A small helical binder on a thioredoxin family protein

The starting design was a 94-residue minibinder, and its target was a thioredoxin family protein from Adhaeribacter. The structures and effects described here came from a structural model, so they are plausible predictions that no experiment has checked.

Target sequence: MTTINNEQELTAFFEGSEQAIITYYLEQECEGCEDLLPVYEELSQEPAYQHIKFGLMLAQPGTIAENLVKQREVPFVAIYKNGEMIKCGTVNSEKEYLKMLRRF

Starting design: VLLIIFEVLEDFNGDDDDDDEFFNAFIQALAQRAGVSKRTFSALLSNGSESAAGINLTLRDIYEILAALERRYPRLRRRIRRARRRLLRRIRRQ

In silico complex, binder last:
């Protein structure tokens, strides 16, 4: 996964790929993040997904992603076509993450 | 307002073509009402703060958009009507 640290890197991330998936997480207040992020990272290395750009972003204070990750204690995941969001949600399993990958 | 939009999107986050069609149409209608591109609105949904967004969407705007989509997508009418009723209750509590 490509780590995204700020809005400028997020903008550049979308310019590089037709298909993008971003996982938003917290280091605190997200119990499920510890268990799930390694699983999503491993999936991002699969040859079948070489055409998809995988991003990882620490949810920023005051954002909707921070609110949802904190509330539900699992990562928030969104998929984009040409920078336009086509699906999103909190994702609590490998199965649900694979469903996201199939919806491009 | 953005949290309410996410709640509606989650109701249509299923694994079928009708939900995908609604998701896209709802985002398009919201962006148009807000006066921004779909790309810009998508960025606001994921990484924008409601206080910093600078958009002028109201709960009433969302309600009216859902009403239009209910007419456009009869296969989803009951589900869209349910979302509209939940939103109306929130409007009345303000």
């Amino acid at each position: 996964m490509t780590t995204i640290n700020n809005e400028q890197e997020l903008t550049a991330f979308f310019e590089g790929s037709e298909q993008a998936i971003i996982t938003y997480y917290l280091e605190q207040e997200c119990e499920g993040c510890e268990d799930l992020l390694p699983v999503y990272e491993e999936l991002s290395q699969e040859p079948a997904y070489q055409h998809i750009k995988f991003g990882l972003m620490l949810a920023q204070p005051g954002t909707i992603a921070e609110n949802l990750v904190k509330q539900r204690e699992v990562p928030f995941v969104a998929i984009y076509k040409n920078g336009e969001m086509i699906k999103c949600g909190t994702v609590n399993s490998e199965k649900e993450y694979l469903k996201m990958l199939r919806r491009f | 307002v953005l949290l309410i939009i996410f709640e509606v999107l989650e109701d249509f986050n299923g694994d079928d073509d009708d939900d995908d069609e609604f998701f896209n149409a709802f985002i398009q209608a919201l962006a148009q009402r807000a006066g921004v591109s779909k790309r810009t609105f998508s960025a606001l949904l994921s990484n924008g703060s409601e206080s910093a967004a600078g958009i002028n969407l109201t709960l009433r705007d969302i309600y009216e958009i859902l009403a239009a989509l209910e007419r456009r997508y009869p296969r989803l009418r009951r589900r869209i009507r349910r979302a509209r009723r939940r939103l109306l209750r929130r409007i009345r509590r303000q």

The binder's first helix laid L2, L3 and F6 against a largely nonpolar patch around target I64. Further along, binder D15 and D20 formed salt bridges with target R103, and F23, in the second helix, rested on the target strand from M85 to C88. The third helix added contacts with that strand and with target Y24 and Y80. Each variant was built on the best design so far, the working design, and compared with it.

The S42M substitution, in the third helix, seemed to hurt predicted binding. Serine had hydrogen-bonded to the backbone of target M85. Methionine still lay against target E84 and M85 but had no hydroxyl to make that bond, and binder L45 lost touch with M85, suggesting that the longer side chain fitted poorly.

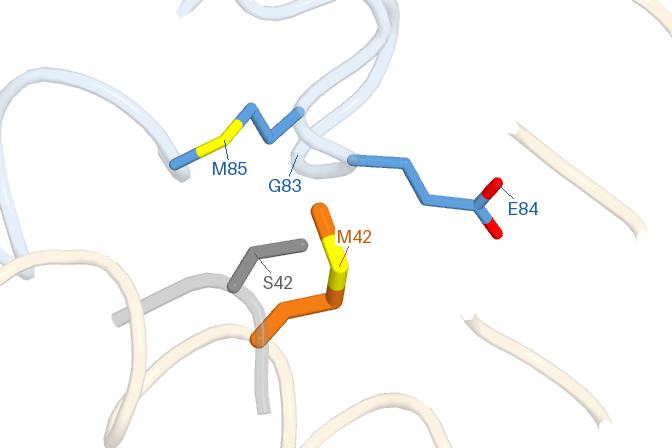
S42M beside target G83, E84 and M85, with the old side chain in gray, the new one in orange and target residues in blue. The close-ups each come from a single predicted structure, whose polar contacts are dashed; the text counts only contacts that most of the models share.

L3F, D15V, F23Y and R39L, applied together, yielded a far looser binder in the prediction. The model could not place this variant reliably, leaving no new contacts to interpret. Valine could not have kept D15's salt bridge to target R103, but no single substitution could be blamed.

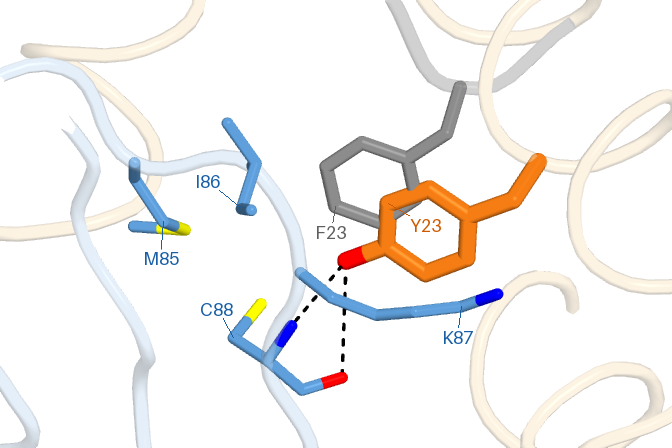
The F23Y substitution with target M85, I86, K87 and C88.

The D19S variant was predicted to bind about as strongly as the working design. Neither side chain at this second-helix position touched the target consistently, which probably explains why the charge was dispensable.

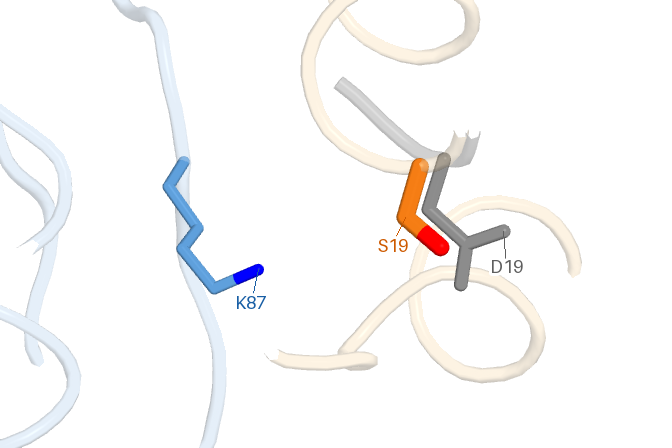
D19S shown with target K87.

Were the binder to take on S42Q, the expected result would be a loss of binding. Glutamine kept the hydrogen bond to the target M85 backbone and added one to G83, yet binder L3 and K38 lost packing contacts. Since methionine had also fared worse, the likely problem at this position was size.

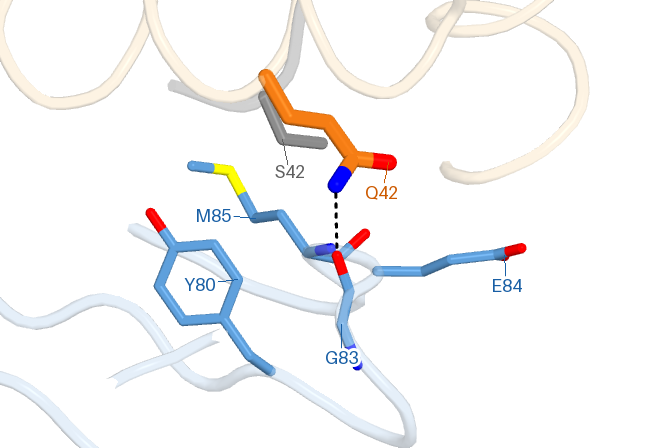
S42Q with target Y80, G83, E84 and M85.

With F23H in place, modelled binding was weaker than for the working design. Phenylalanine had spanned target M85 through C88, whereas histidine reached only K87. The smaller, more polar ring apparently covered too little of the strand.

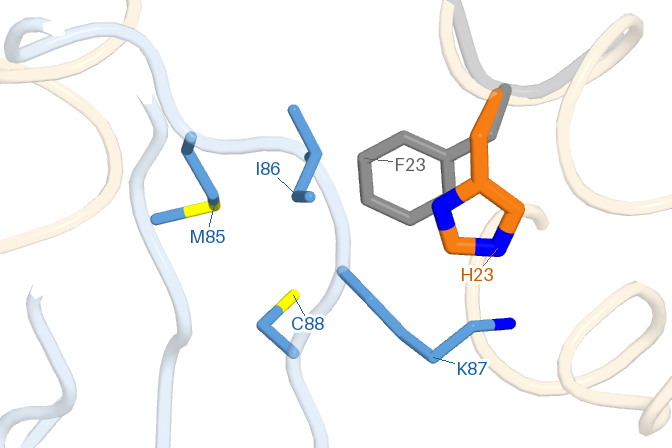
F23H beside target M85, I86, K87 and C88.

Set against the working design, the L3Y variant came out level in predicted binding. Leucine had touched target I64 and N67. Tyrosine kept I64, exchanged N67 for L68 and hydrogen-bonded to Q71, so this spot seemed to have room for a ring without rewarding it.

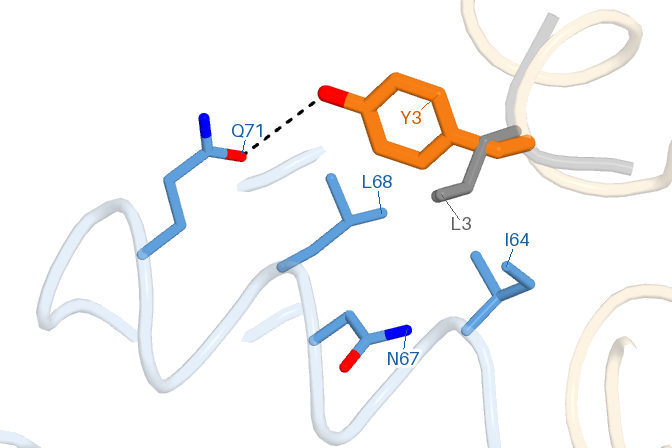
L3Y with target I64, N67, L68 and Q71.

The D16P substitution appeared to harm binding in the model. The backbone of this loop residue had hydrogen-bonded to target R103. Proline merely rested against that arginine, and neighboring binder D15 lost its salt bridge to it. Proline lacks an amide hydrogen and restricts the backbone, either of which could have disturbed the loop.

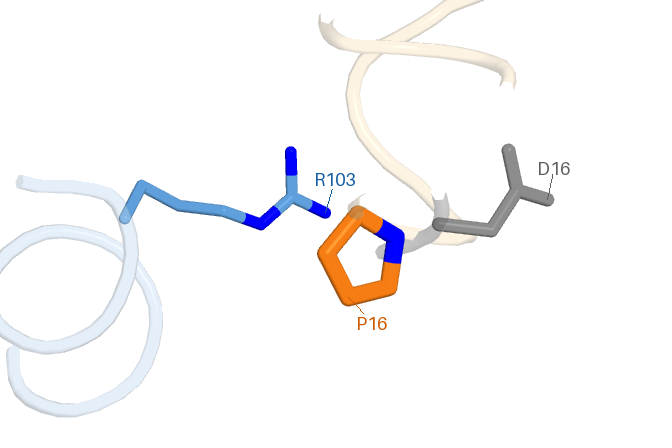
D16P beside target R103.

F6M, applied to the first helix, gave a binder predicted to match the working design. Methionine retained phenylalanine's contacts with target I64, F76 and C88, giving up L68. A flexible nonpolar chain apparently served as well as a ring, and the working design stayed unchanged.

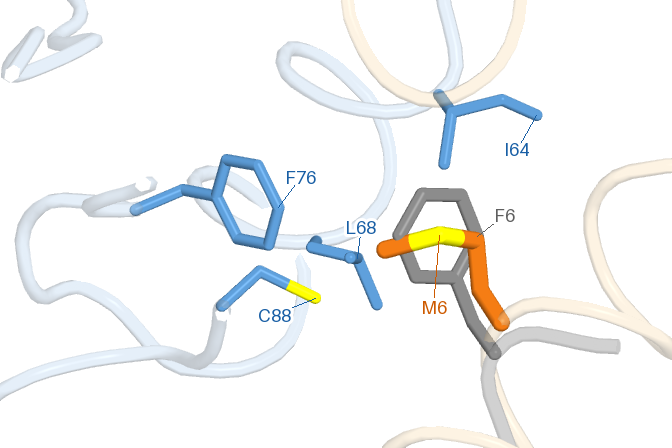
F6M among target I64, L68, F76 and C88.

It seemed from the model that the F23W variant bound less strongly than the working design. Tryptophan kept target I86, K87 and C88 but lost M85, and binder D16 lost its backbone hydrogen bond to target R103. With both a smaller and a larger ring faring worse, phenylalanine looked well matched to this surface.

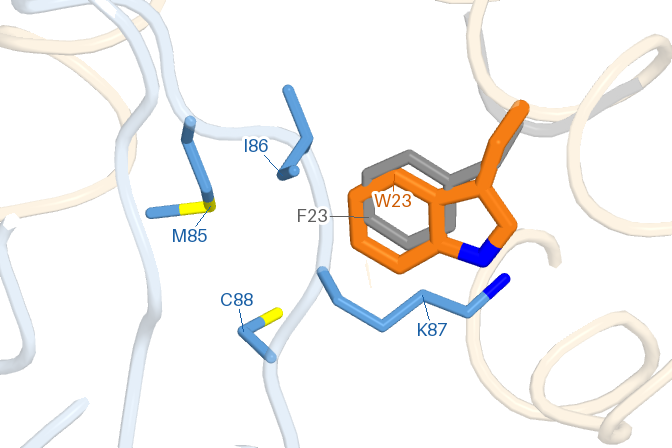
F23W beside target M85, I86, K87 and C88.

Giving the third helix S46Q would, by prediction, weaken binding. Serine had hydrogen-bonded to target Y24 and Y80. Glutamine packed against target L10, F14 and Y80, but only its backbone bonded to Y24. The extra packing presumably did not repay the loss of the hydroxyl's bonds.

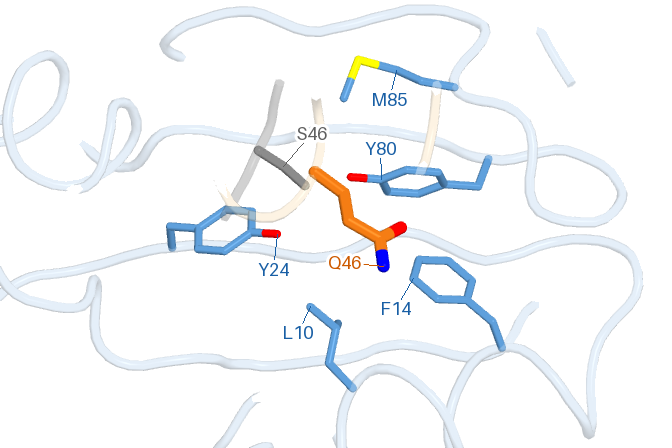
S46Q with target L10, F14, Y24, Y80 and M85.

With A43L in place, computed binding was stronger than for the working design. Alanine, also in the third helix, had made no lasting contact, while leucine reached target L10 and F14, plausibly burying nonpolar surface without sacrificing a polar bond. Binder G48 also gained a backbone hydrogen bond with target I64. This variant became the working design.

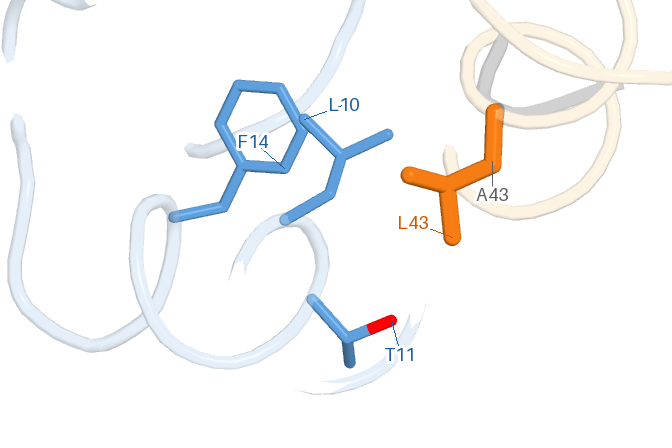
A43L facing target L10, T11 and F14.

So, F6M, V36I, K38R and L88R together versus the working design: the variant was predicted to bind tighter. At binder position 38, arginine still lay against target E84 but traded lysine's salt bridge for a hydrogen bond to the M85 backbone. Binder I27 also gained contact with M85. Binder M6 again gave up target L68, while positions 36 and 88 stayed out of steady contact. F6M alone had been neutral earlier, but the gain could not be assigned to any one substitution. All four were carried forward.

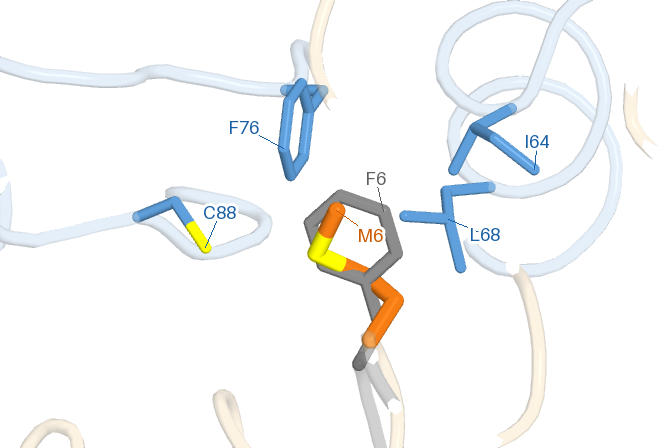
F6M with target I64, L68, F76 and C88.

The F12N substitution seemed to lower predicted binding. Both side chains at this loop position only grazed target K87, so direct contacts explained little. Binder D15 did lose a salt bridge that it had by then formed with target R102, hinting that phenylalanine helped position the loop.

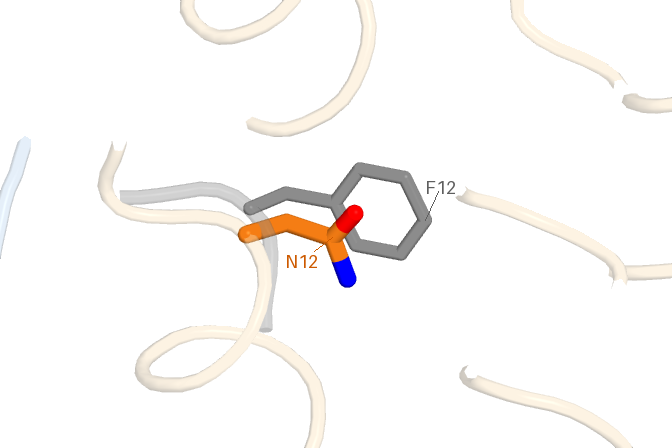
F12N, with no target residue close enough to be drawn.

E10I, applied to the first helix, yielded a tighter binder in the model. Glutamate had formed a salt bridge with target R72, whereas isoleucine packed against target L68, the residue that F6M had let go. An exposed salt bridge competes with water and may have been worth less than covering that leucine. E10I joined the working design.

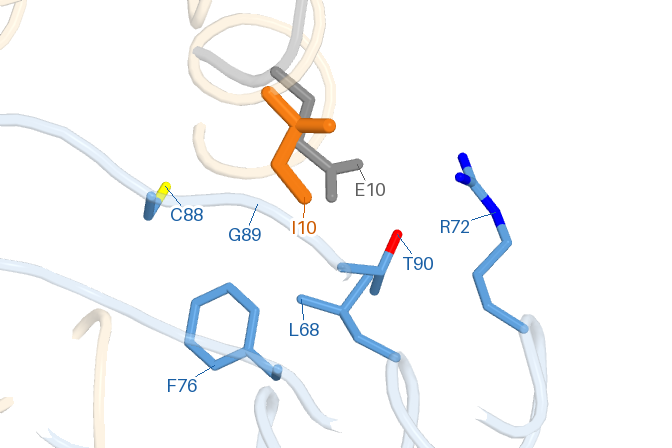
E10I with target L68, R72, F76, C88, G89 and T90.

The variant combining L3F, I10L, G14M and L45F was predicted to bind far less strongly than the working design. Locally, little was lost: binder L10 kept target L68, M14 kept the backbone bond to target K87, and both new phenylalanines added contact with target I64. Elsewhere, however, binder N13 and G48 lost backbone hydrogen bonds, and I27 left target M85. Crowding near I64 or the loss of a flexible loop glycine might have been responsible, but neither was tested alone.

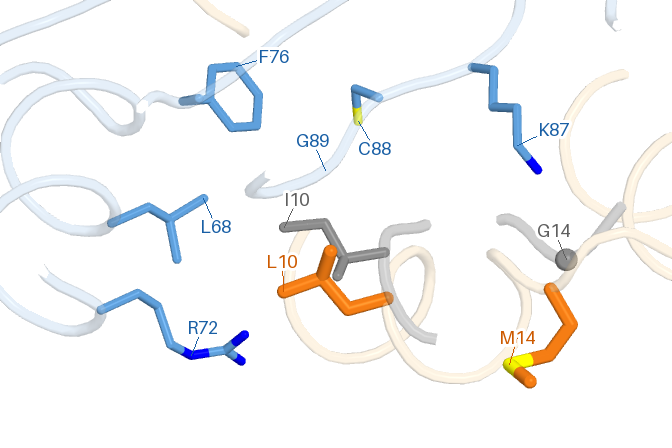
I10L and G14M with target L68, R72, F76, K87, C88 and G89.

Were the binder to take on L9K, D17W, L44K and N47L, the predicted result would be a large loss of binding. Binder K9 packed on target C88, which leucine had only brushed, and L47 added target E7 to its contact with L10. But W17 lost aspartate's salt bridge to target R103, and K44 lost a faint contact with target I64. Binder N13 also lost its hydrogen bonds to target K87 and C88, while D15 exchanged target R102 for K99. Disruption of this polar network was a plausible cause, though the individual effects could not be separated.

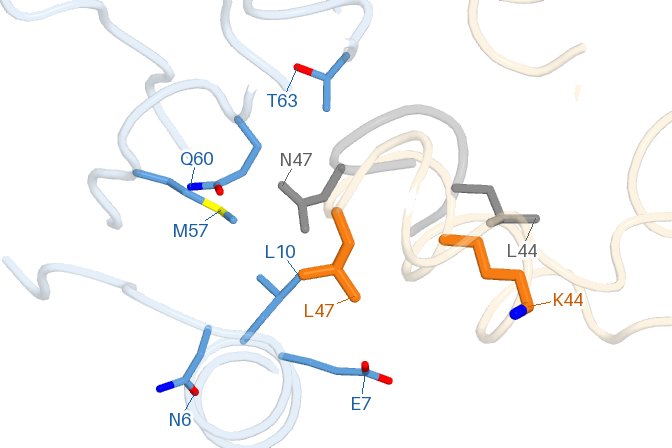
N47L and L44K with target N6, E7, L10, M57, Q60 and T63.

The best design overall carried F6M, E10I, V36I, K38R, A43L and L88R. It was predicted to bind far better than the start, with a confidently modelled interface.

Final design: VLLIIMEVLIDFNGDDDDDDEFFNAFIQALAQRAGISRRTFSLLLSNGSESAAGINLTLRDIYEILAALERRYPRLRRRIRRARRRLRRRIRRQ

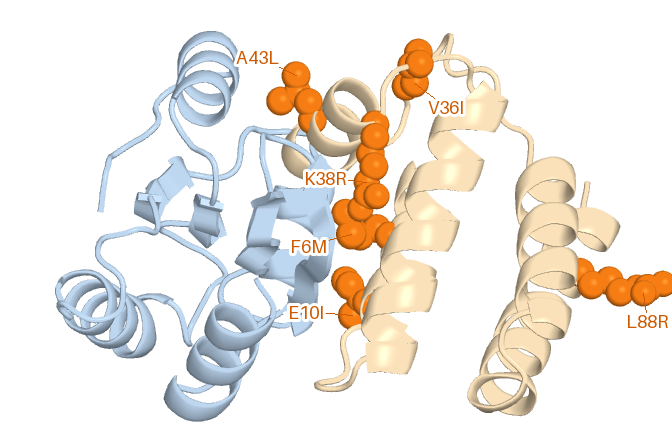
The final complex, with the target in pale blue, the binder in pale orange and side chains that differ from the start as orange spheres.

The predictions favored nonpolar cover for the target's nonpolar patches: methionine or phenylalanine at binder position 6 against target I64 and F76, isoleucine at 10 against L68, and leucine at 43 against L10. Along the target strand from M85 to C88, they favored phenylalanine at binder position 23 and a small serine at 42, with another serine at 46 bonding to target Y80. The target's basic K87, R102 and R103 were met by binder aspartates at 15, 17 and 20, supported by backbone hydrogen bonds from the loop at 13 to 16, although those aspartates were never changed alone.

On these predictions, a binder should avoid longer side chains at 42 and 46, histidine or tryptophan at 23, and loop substitutions such as D16P and F12N. Added contacts tended to be a poor bargain when existing hydrogen bonds or packing were displaced to make them.